# Changing a minibinder against GDP-mannose pyrophosphatase

The target is GDP-mannose pyrophosphatase from a Verrucomicrobiota bacterium.

Target sequence, possibly a single domain: MALGAPEDEIVLDTKWFQVVARRPPGYADPHFSLKTHDYVGIVAVNSRGEFLLVRQFRPTVWQTTLEIPSGHVDPGQTPEEAARMELFEETGYEAEKFELLGDFSPDTGRLGNRMWGFFAGNAVPTCNPAYKPEQGIETVIYRGGIHDLVREKDFCSALNRALLFAAVMQGKLKL

Starting binder and first baseline: MIYRVGVKLINGKLRVRALDEDDKIVAVEEFSKDHKIKPQDDKEVESEEEALKIVAEYKKLKNQ

Predicted starting complex, target first:
């Protein structure tokens, strides 16, 4: 039986992720990668089929982006539970059904986690009086179709585009 | 202005809500999932008054 991957050695531990090293047999150098929690991303539409998106400033790319709601799977959550929480926290919307689009590597060369994609149709705004919009995140009801969205320069996440594609190919969205 | 009124099962509750074109809630009532009302697709109406009437009719069913 083949052994699993070598153990990760933590090289740097930050509040949000670890830089780790592995030493695959036969490699001259260690392989460095990032260890972090899994991601979730939600392709969400309201009852009229309009996309529910967010704008926020992303220091990594130094711009305000247009994105699907997304976040991390925290310890003790299933990916679906995390998706429900992130949609609610970032937009104030709720949906009964979250359909798994798949789980994907965000970057096979550098990231060891998974991205769990969900489709949430017929999302509705919460009536919870305690809900407060998350600071730094603007919810956008996007009135254009997919062809319009993929032309938006601020819609620049490759992972988001891949999840949109998965939703189309699985018949959740019309092209 | 067009309003949408429907009944959705959300988080184990039946939510009757009226929304304006920007998804702003103009009326809402929640019922136990065991209530005899059923989920219902949105119906479009052309006045807030009509939307409020529909939600009010559902409200009369509470405690029945």
């Amino acid at each position: 039986m083949a052994l699993g991957a070598p153990e990760d050695e933590i090289v740097l531990d930050t509040k949000w992720f670890q830089v780790v090293a592995r030493r695959p047999p036969g490699y001259a150098d260690p392989h460095f990668s990032l260890k972090t929690h899994d991601y979730v991303g939600i392709v969400a539409v309201n009852s009229r089929g309009e996309f529910l998106l967010v704008r926020q400033f992303r220091p990594t790319v130094w711009q305000t982006t247009l994105e699907i709601p997304s976040g991390h799977v925290d310890p003790g959550q299933t990916p679906e539970e995390a998706a429900r929480m992130e949609l609610f926290e970032e937009t104030g919307y709720e949906a009964e059904k979250f359909e798994l689009l798949g789980d994907f590597s965000p970057d096979t060369g550098r990231l060891g986690n998974r991205m769990w994609g969900f489709f949430a149709g017929n999302a509705v705004p919460t009536c919870n009086p305690a809900y407060k919009p998350e600071q730094g995140i603007e919810t956008v009801i996007y009135r254009g179709g997919i062809h319009d969205l993929v032309r938006e320069k601020d819609f620049c996440s490759a992972l988001n585009r891949a999840l949109l594609f998965a939703a189309v190919m699985q018949g959740k969205l019309k092209l | 202005m067009i309003y949408r009124v429907g009944v959705k099962l959300i988080n184990g509750k039946l939510r009757v809500r009226a929304l304006d074109e920007d998804d702003k809630i103009v009326a809402v009532e929640e019922f136990s999932k065991d209530h005899k009302i059923k989920p219902q697709d949105d119906k479009e109406v052309e006045s807030e008054e009509e939307a409020l009437k529909i939600v009010a009719e559902y409200k009369k069913l509470k405690n029945q």

All structures and outcomes here are computed predictions, plausible but not measured.

## Design 1: p.Asp23Phe

With p.Asp23Phe, is the binder predicted to hold the target more firmly?

Result: No, far less firmly. The binder's loop residue Asp23 hydrogen-bonds to target Asn46 and Tyr93 and rests against Pro125 and Ile141. With phenylalanine, no reliable pose emerges, probably because the bulky ring cannot supply those bonds.

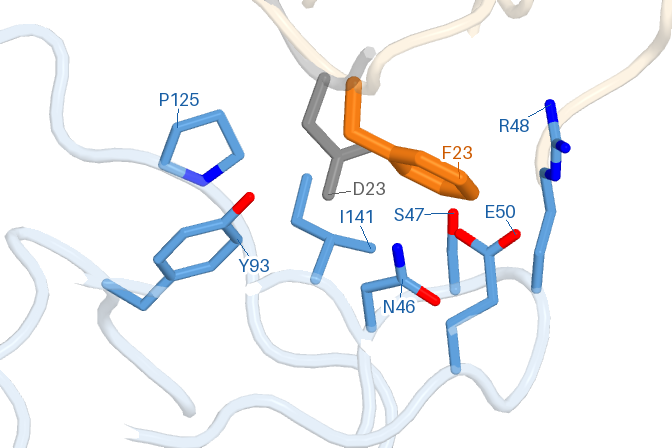
p.Asp23Phe overlaid on the baseline pose near target Asn46, Tyr93, Pro125 and Ile141, with the old side chain gray, the new orange and target residues blue. Only one of the repeated predictions is pictured each time, with dashes for its possible hydrogen bonds; the discussion ignores those that don't recur across predictions.

## Design 2: p.Glu21Ile

Does p.Glu21Ile leave predicted binding unchanged?

Result: No, it goes up. In the same binder loop, Glu21 only grazes target Arg48 and Arg143. Isoleucine lies against Arg48 and makes a backbone hydrogen bond with Arg143, so a closer fit may explain the gain. Elsewhere, binder Arg17 replaces Arg15 in a salt bridge to target Glu94. This becomes the baseline.

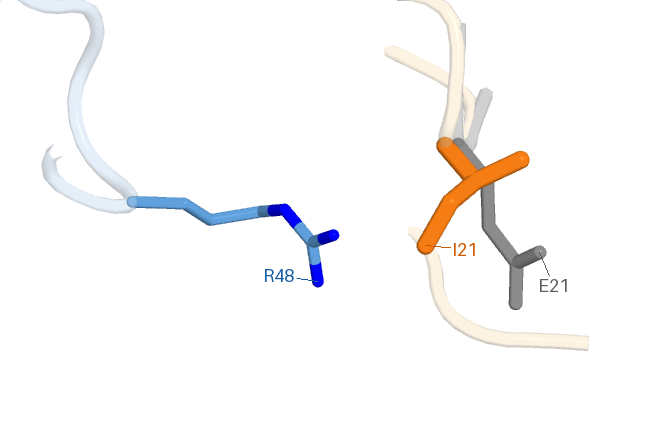
p.Glu21Ile beside target Arg48.

## Design 3: p.Leu52Lys

How does modelled binding shift, if at all, with p.Leu52Lys?

Result: It shifts downward. Neither residue at this position in the binder's helix keeps contact with the target. Any effect appears indirect: among other rearrangements, binder Arg4 loses its hydrogen bond to target Ser47, and binder Arg17 its salt bridge to target Glu94. The baseline stays.

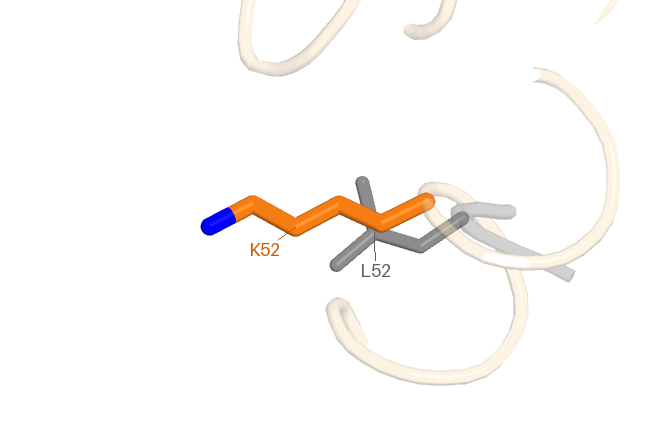
p.Leu52Lys, with no target residue close enough to draw.

## Design 4: p.Asp42Ser

Is the binder expected to bind better or worse after p.Asp42Ser?

Result: Much worse. Asp42, in a binder loop, hydrogen-bonds to target Ser47, and with serine the complex has no dependable pose. Serine can also hydrogen-bond, but may lack the necessary reach or charge.

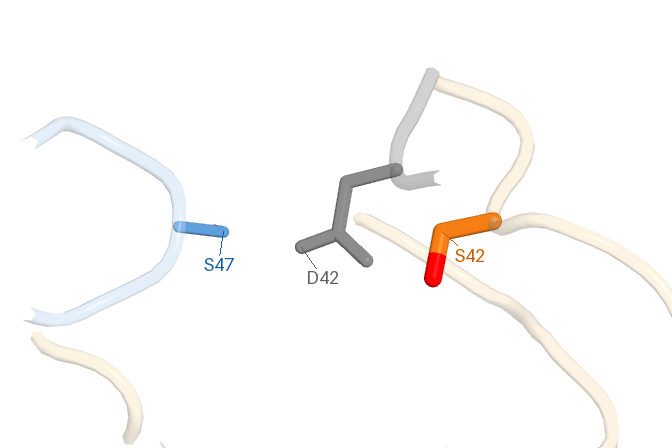
p.Asp42Ser beside target Ser47.

## Design 5: p.Asp42His + p.Glu44Ser

Does p.Asp42His + p.Glu44Ser give a firmer predicted hold?

Result: No, a far looser one, with no convincing pose. The binder gives up the carboxylate that bonds to target Ser47 and another, on its fourth strand, that brushes target Arg48. The first loss echoes design 4, but the two changes cannot be separated here.

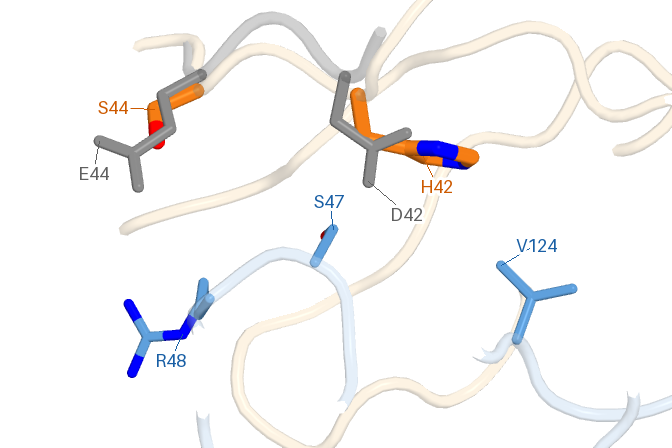
p.Asp42His + p.Glu44Ser overlaid on the baseline pose near target Ser47, Arg48 and Val124.

## Design 6: p.Arg4Lys + p.Leu9Met

Is computed binding the same after p.Arg4Lys + p.Leu9Met?

Result: No, it falls sharply, leaving the pose uncertain. On the binder's first strand, Arg4 hydrogen-bonds to target Ser47 and lies against Arg48 despite their like charges, while Leu9 hardly reaches target Glu96. Lysine keeps the charge but lacks arginine's flat guanidinium group, which may matter, although neither change is tested alone.

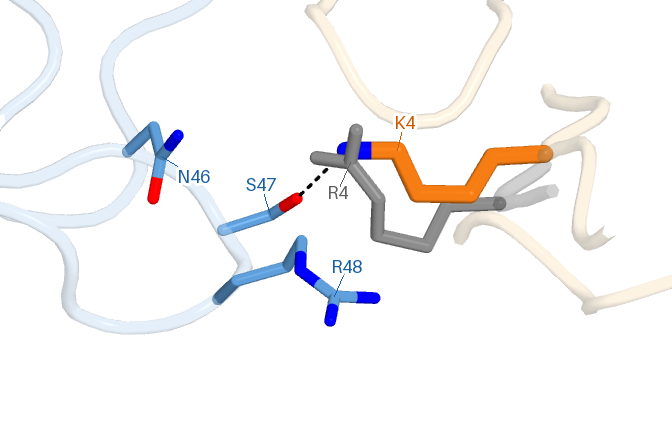
p.Arg4Lys near target Asn46, Ser47 and Arg48.

## Design 7: p.Arg17Met + p.Leu52Lys

Which way, if any, does p.Arg17Met + p.Leu52Lys move predicted binding?

Result: Upward. On the binder's second strand, Arg17 has a salt bridge to target Glu94 and a hydrogen bond to the Pro125 backbone. Methionine gives up both and nestles against target Val124 and Pro125, while binder Lys52 makes no lasting contact.

Design 3 differs only in lacking Met17, so methionine earns the credit in this background, plausibly because it suits that nonpolar patch. Both changes enter the baseline.

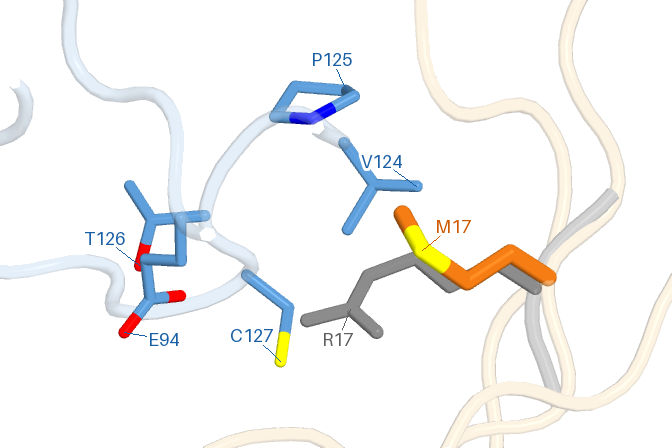
p.Arg17Met near target Glu94, Val124, Pro125 and Cys127.

## Design 8: p.Ile21Asp + p.Ser47Thr

Does p.Ile21Asp + p.Ser47Thr make modelled binding better or worse?

Result: Neither, it should be similar. Binder Asp21 keeps the backbone hydrogen bonds with target Arg48 and Arg143 and adds a salt bridge to Arg48. The binder's own loop position 47 stays clear of the target. The cost of stripping water from the paired charges may offset their attraction. Neither change is kept.

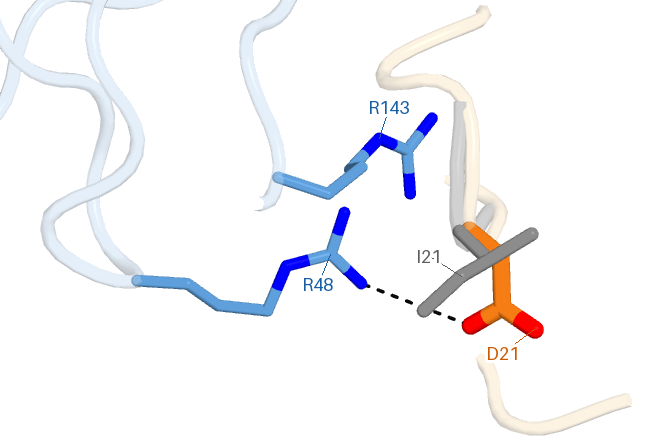
p.Ile21Asp near target Arg48 and Arg143.

## Design 9: p.Asn11Glu + p.Leu19Tyr

Is the binder expected to grip more firmly with p.Asn11Glu + p.Leu19Tyr?

Result: No, less firmly. The binder's loop residue Asn11 hydrogen-bonds to target Glu94, whereas glutamate puts a like charge there, though it makes a backbone bond with Glu96. On the second strand, binder Leu19 rests on target Pro125, but tyrosine instead bonds to target Ser47, which binder Arg4 releases. Either change could contribute, and both are dropped.

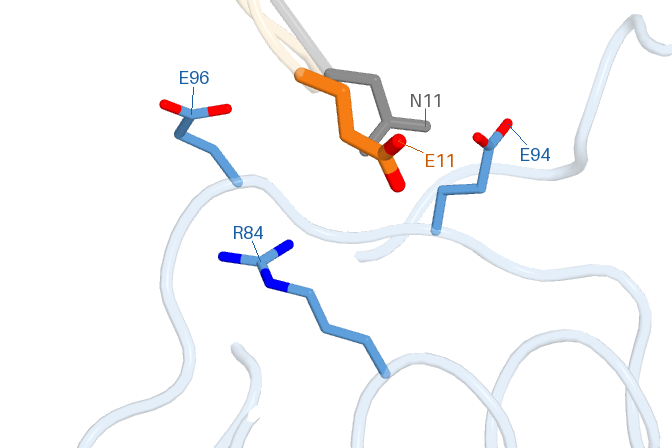
p.Asn11Glu near target Arg84, Glu94 and Glu96.

## Design 10: p.Ile10Lys + p.Asn11Tyr + p.Asp42Asn

Does predicted binding hold steady with p.Ile10Lys + p.Asn11Tyr + p.Asp42Asn?

Result: No, it drops steeply, and no trustworthy pose remains. In the baseline, Ile10 on the binder's first strand sits against target Glu94, Ala95, Glu96 and Val124. Binder Asn11 bonds to target Glu94, and binder Asp42 to target Ser47. Three contact points change together, so none can be singled out.

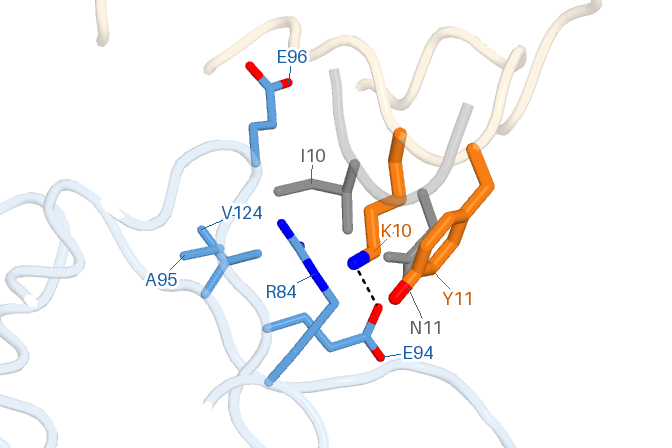
p.Ile10Lys + p.Asn11Tyr near target Glu94, Ala95, Glu96 and Val124.

## Design 11: p.Arg4Tyr + p.Asp23Leu

What shift, if any, is computed for p.Arg4Tyr + p.Asp23Leu?

Result: A large downward one, without a credible pose. Leucine cannot reproduce binder Asp23's hydrogen bonds to target Asn46 and Tyr93, or its salt bridge to Arg48. Tyrosine also displaces the binder arginine that bonds to target Ser47. The outcome agrees with designs 1 and 6 without isolating either change.

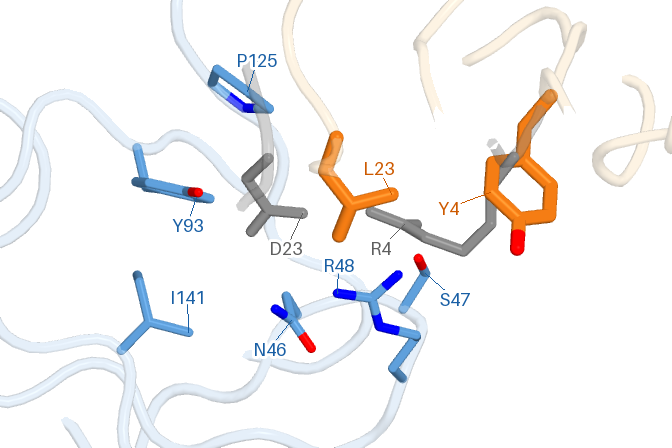
p.Arg4Tyr + p.Asp23Leu near target Asn46, Ser47, Arg48 and Tyr93.

## Design 12: p.Leu9Phe + p.Asp42Glu

Is predicted binding better or worse after p.Leu9Phe + p.Asp42Glu?

Result: Neither, it looks similar. Binder Phe9 touches target Glu96 more lightly than leucine does, and binder Glu42 preserves the hydrogen bond to target Ser47. Set beside the serine, histidine and asparagine designs, this suggests that position 42 needs a carboxylate, of either length. The baseline stays.

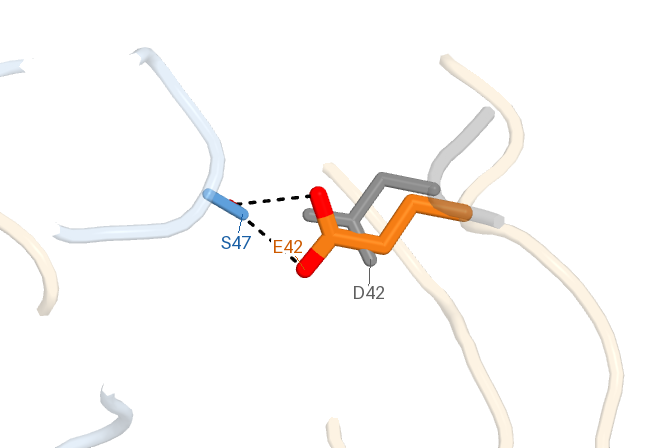
p.Asp42Glu beside target Ser47.

## Design 13: p.Ser32Pro

Does p.Ser32Pro tighten the binder's modelled hold?

Result: No, it holds about as firmly as before. Proline restricts the backbone, but this binder loop position has no persistent target contact with either residue. The change is not kept.

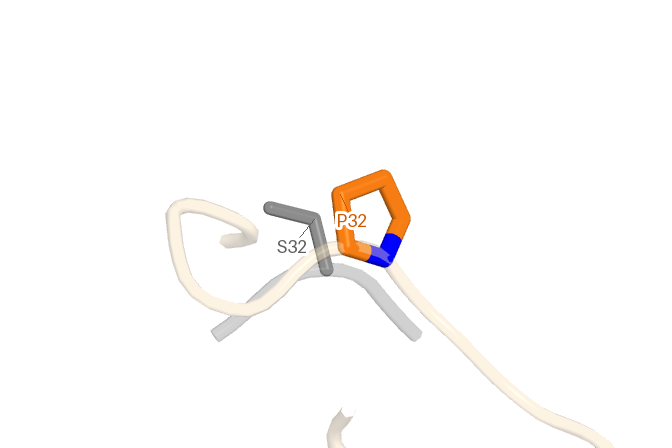
p.Ser32Pro, with no target residue within drawing range.

## Design 14: p.Ile25Glu

Does p.Ile25Glu leave expected binding as it is?

Result: No, it goes down. The binder's loop residue Ile25 covers target Pro125 and Cys127, while glutamate only skims Thr126 and Cys127. A charged side chain probably suits this largely nonpolar surface poorly, so Ile25 stays.

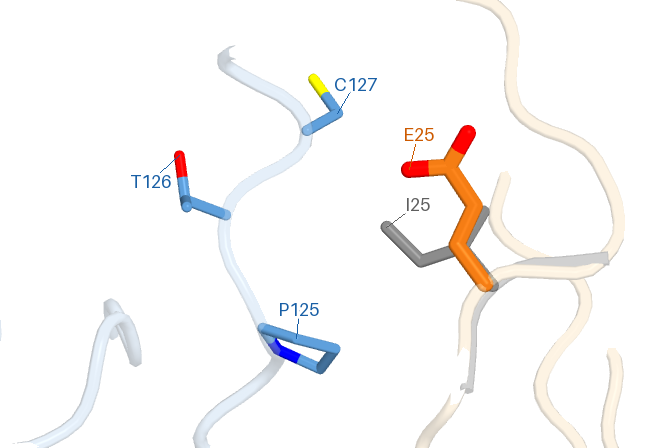
p.Ile25Glu near target Pro125, Thr126 and Cys127.

## Design 15: p.Leu9Lys + p.Asp20Trp

How does predicted binding respond to p.Leu9Lys + p.Asp20Trp?

Result: It shifts far downward, and the pose becomes unreliable. Binder Leu9 leans on target Glu96, which might seem to welcome lysine, and Asp20 on the binder's second strand scarcely meets target Arg48. These modest contacts do not explain so large a loss.

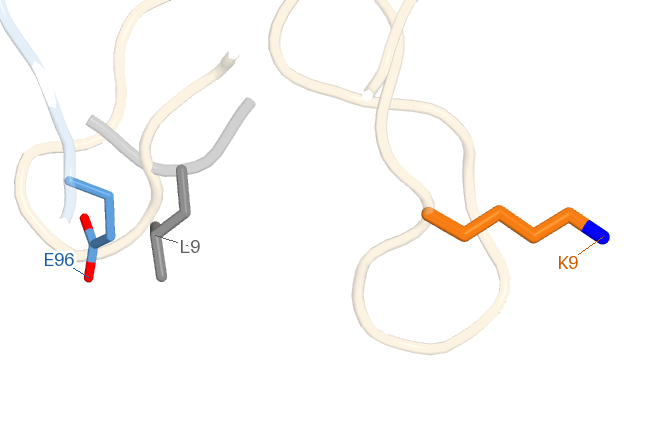
p.Leu9Lys overlaid on the baseline pose beside target Glu96.

## Design 16: p.Ile2Lys + p.Ile21Asp + p.Ser32Pro

Is binding expected to be better or worse with p.Ile2Lys + p.Ile21Asp + p.Ser32Pro?

Result: Better. Binder Asp21 trades a backbone bond with target Arg48 for a salt bridge and keeps the backbone bond with Arg143. Binder loop positions 2 and 32 stay off the target. Asp21 and Pro32 bring no gain in designs 8 and 13, and Lys2 is never tested alone, so the cause is unresolved. All three enter the baseline.

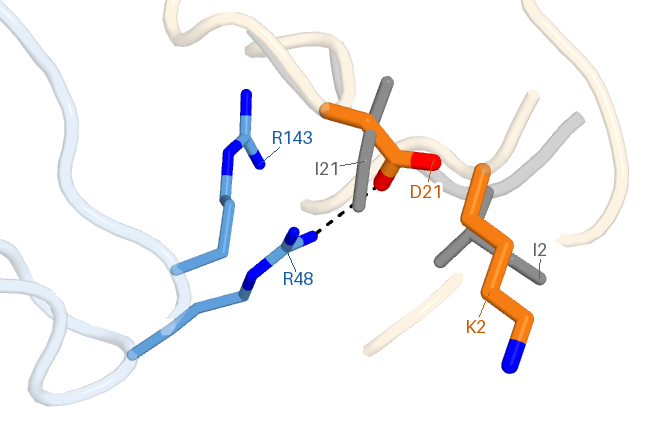
p.Ile2Lys + p.Ile21Asp, with target Arg48 and Arg143.

## Design 17: p.Asn11Glu + p.Met17Ile

With p.Asn11Glu + p.Met17Ile, is the predicted hold firmer?

Result: No, about the same. Binder Glu11 exchanges hydrogen bonds with target Glu94 and Glu96 for a salt bridge to Arg84, in a target helix. Binder Ile17 covers target Val124 and Pro125 as methionine does, while binder Asp23 slips off Pro125. Gains and losses may balance, and the baseline stays.

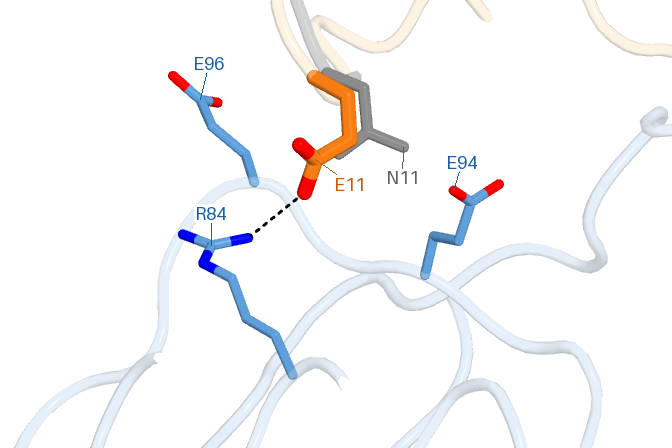
p.Asn11Glu with target Arg84, Glu94 and Glu96.

## What this target wants from a binder

Design 16 is the best overall, with a confidently modelled interface and far better predicted binding than the start. It carries p.Ile2Lys + p.Arg17Met + p.Glu21Asp + p.Ser32Pro + p.Leu52Lys.

Final sequence: MKYRVGVKLINGKLRVMALDDDDKIVAVEEFPKDHKIKPQDDKEVESEEEAKKIVAEYKKLKNQ

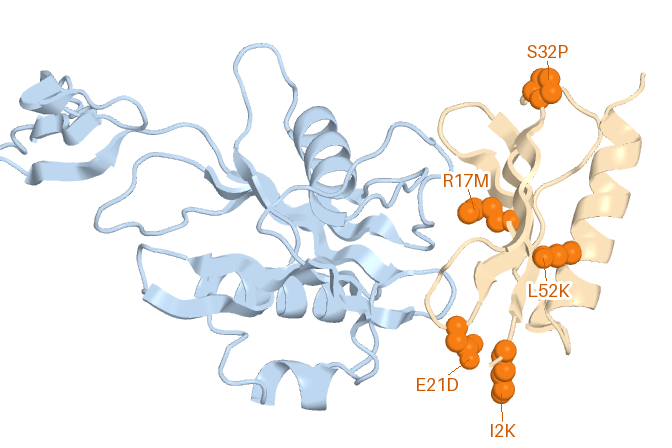
The final complex, with the target pale blue, the binder pale orange and side chains that differ from the start as orange spheres.

The predictions favor two polar anchors on the binder: Asp23 facing target Asn46 and Tyr93, and aspartate or glutamate at position 42 facing target Ser47. Binder Arg4 also seems worth keeping, although it is only replaced alongside other changes. Near target Arg48 and Arg143, they favor binder Asp22 as a salt-bridge partner, a contact never varied, and aspartate or isoleucine at position 21.

Along target Val124, Pro125 and Cys127, they favor nonpolar binder side chains: methionine or isoleucine at 17, Ile25 and, less directly tested, Ile10 and Leu19. Binder Asn11 and Arg15 engage target Glu94, though position 11 can tolerate glutamate when it reaches target Arg84.

The predictions argue against a hydrophobic residue at binder position 23, losing the carboxylate at 42, or placing glutamate at 25 against the target's nonpolar patch.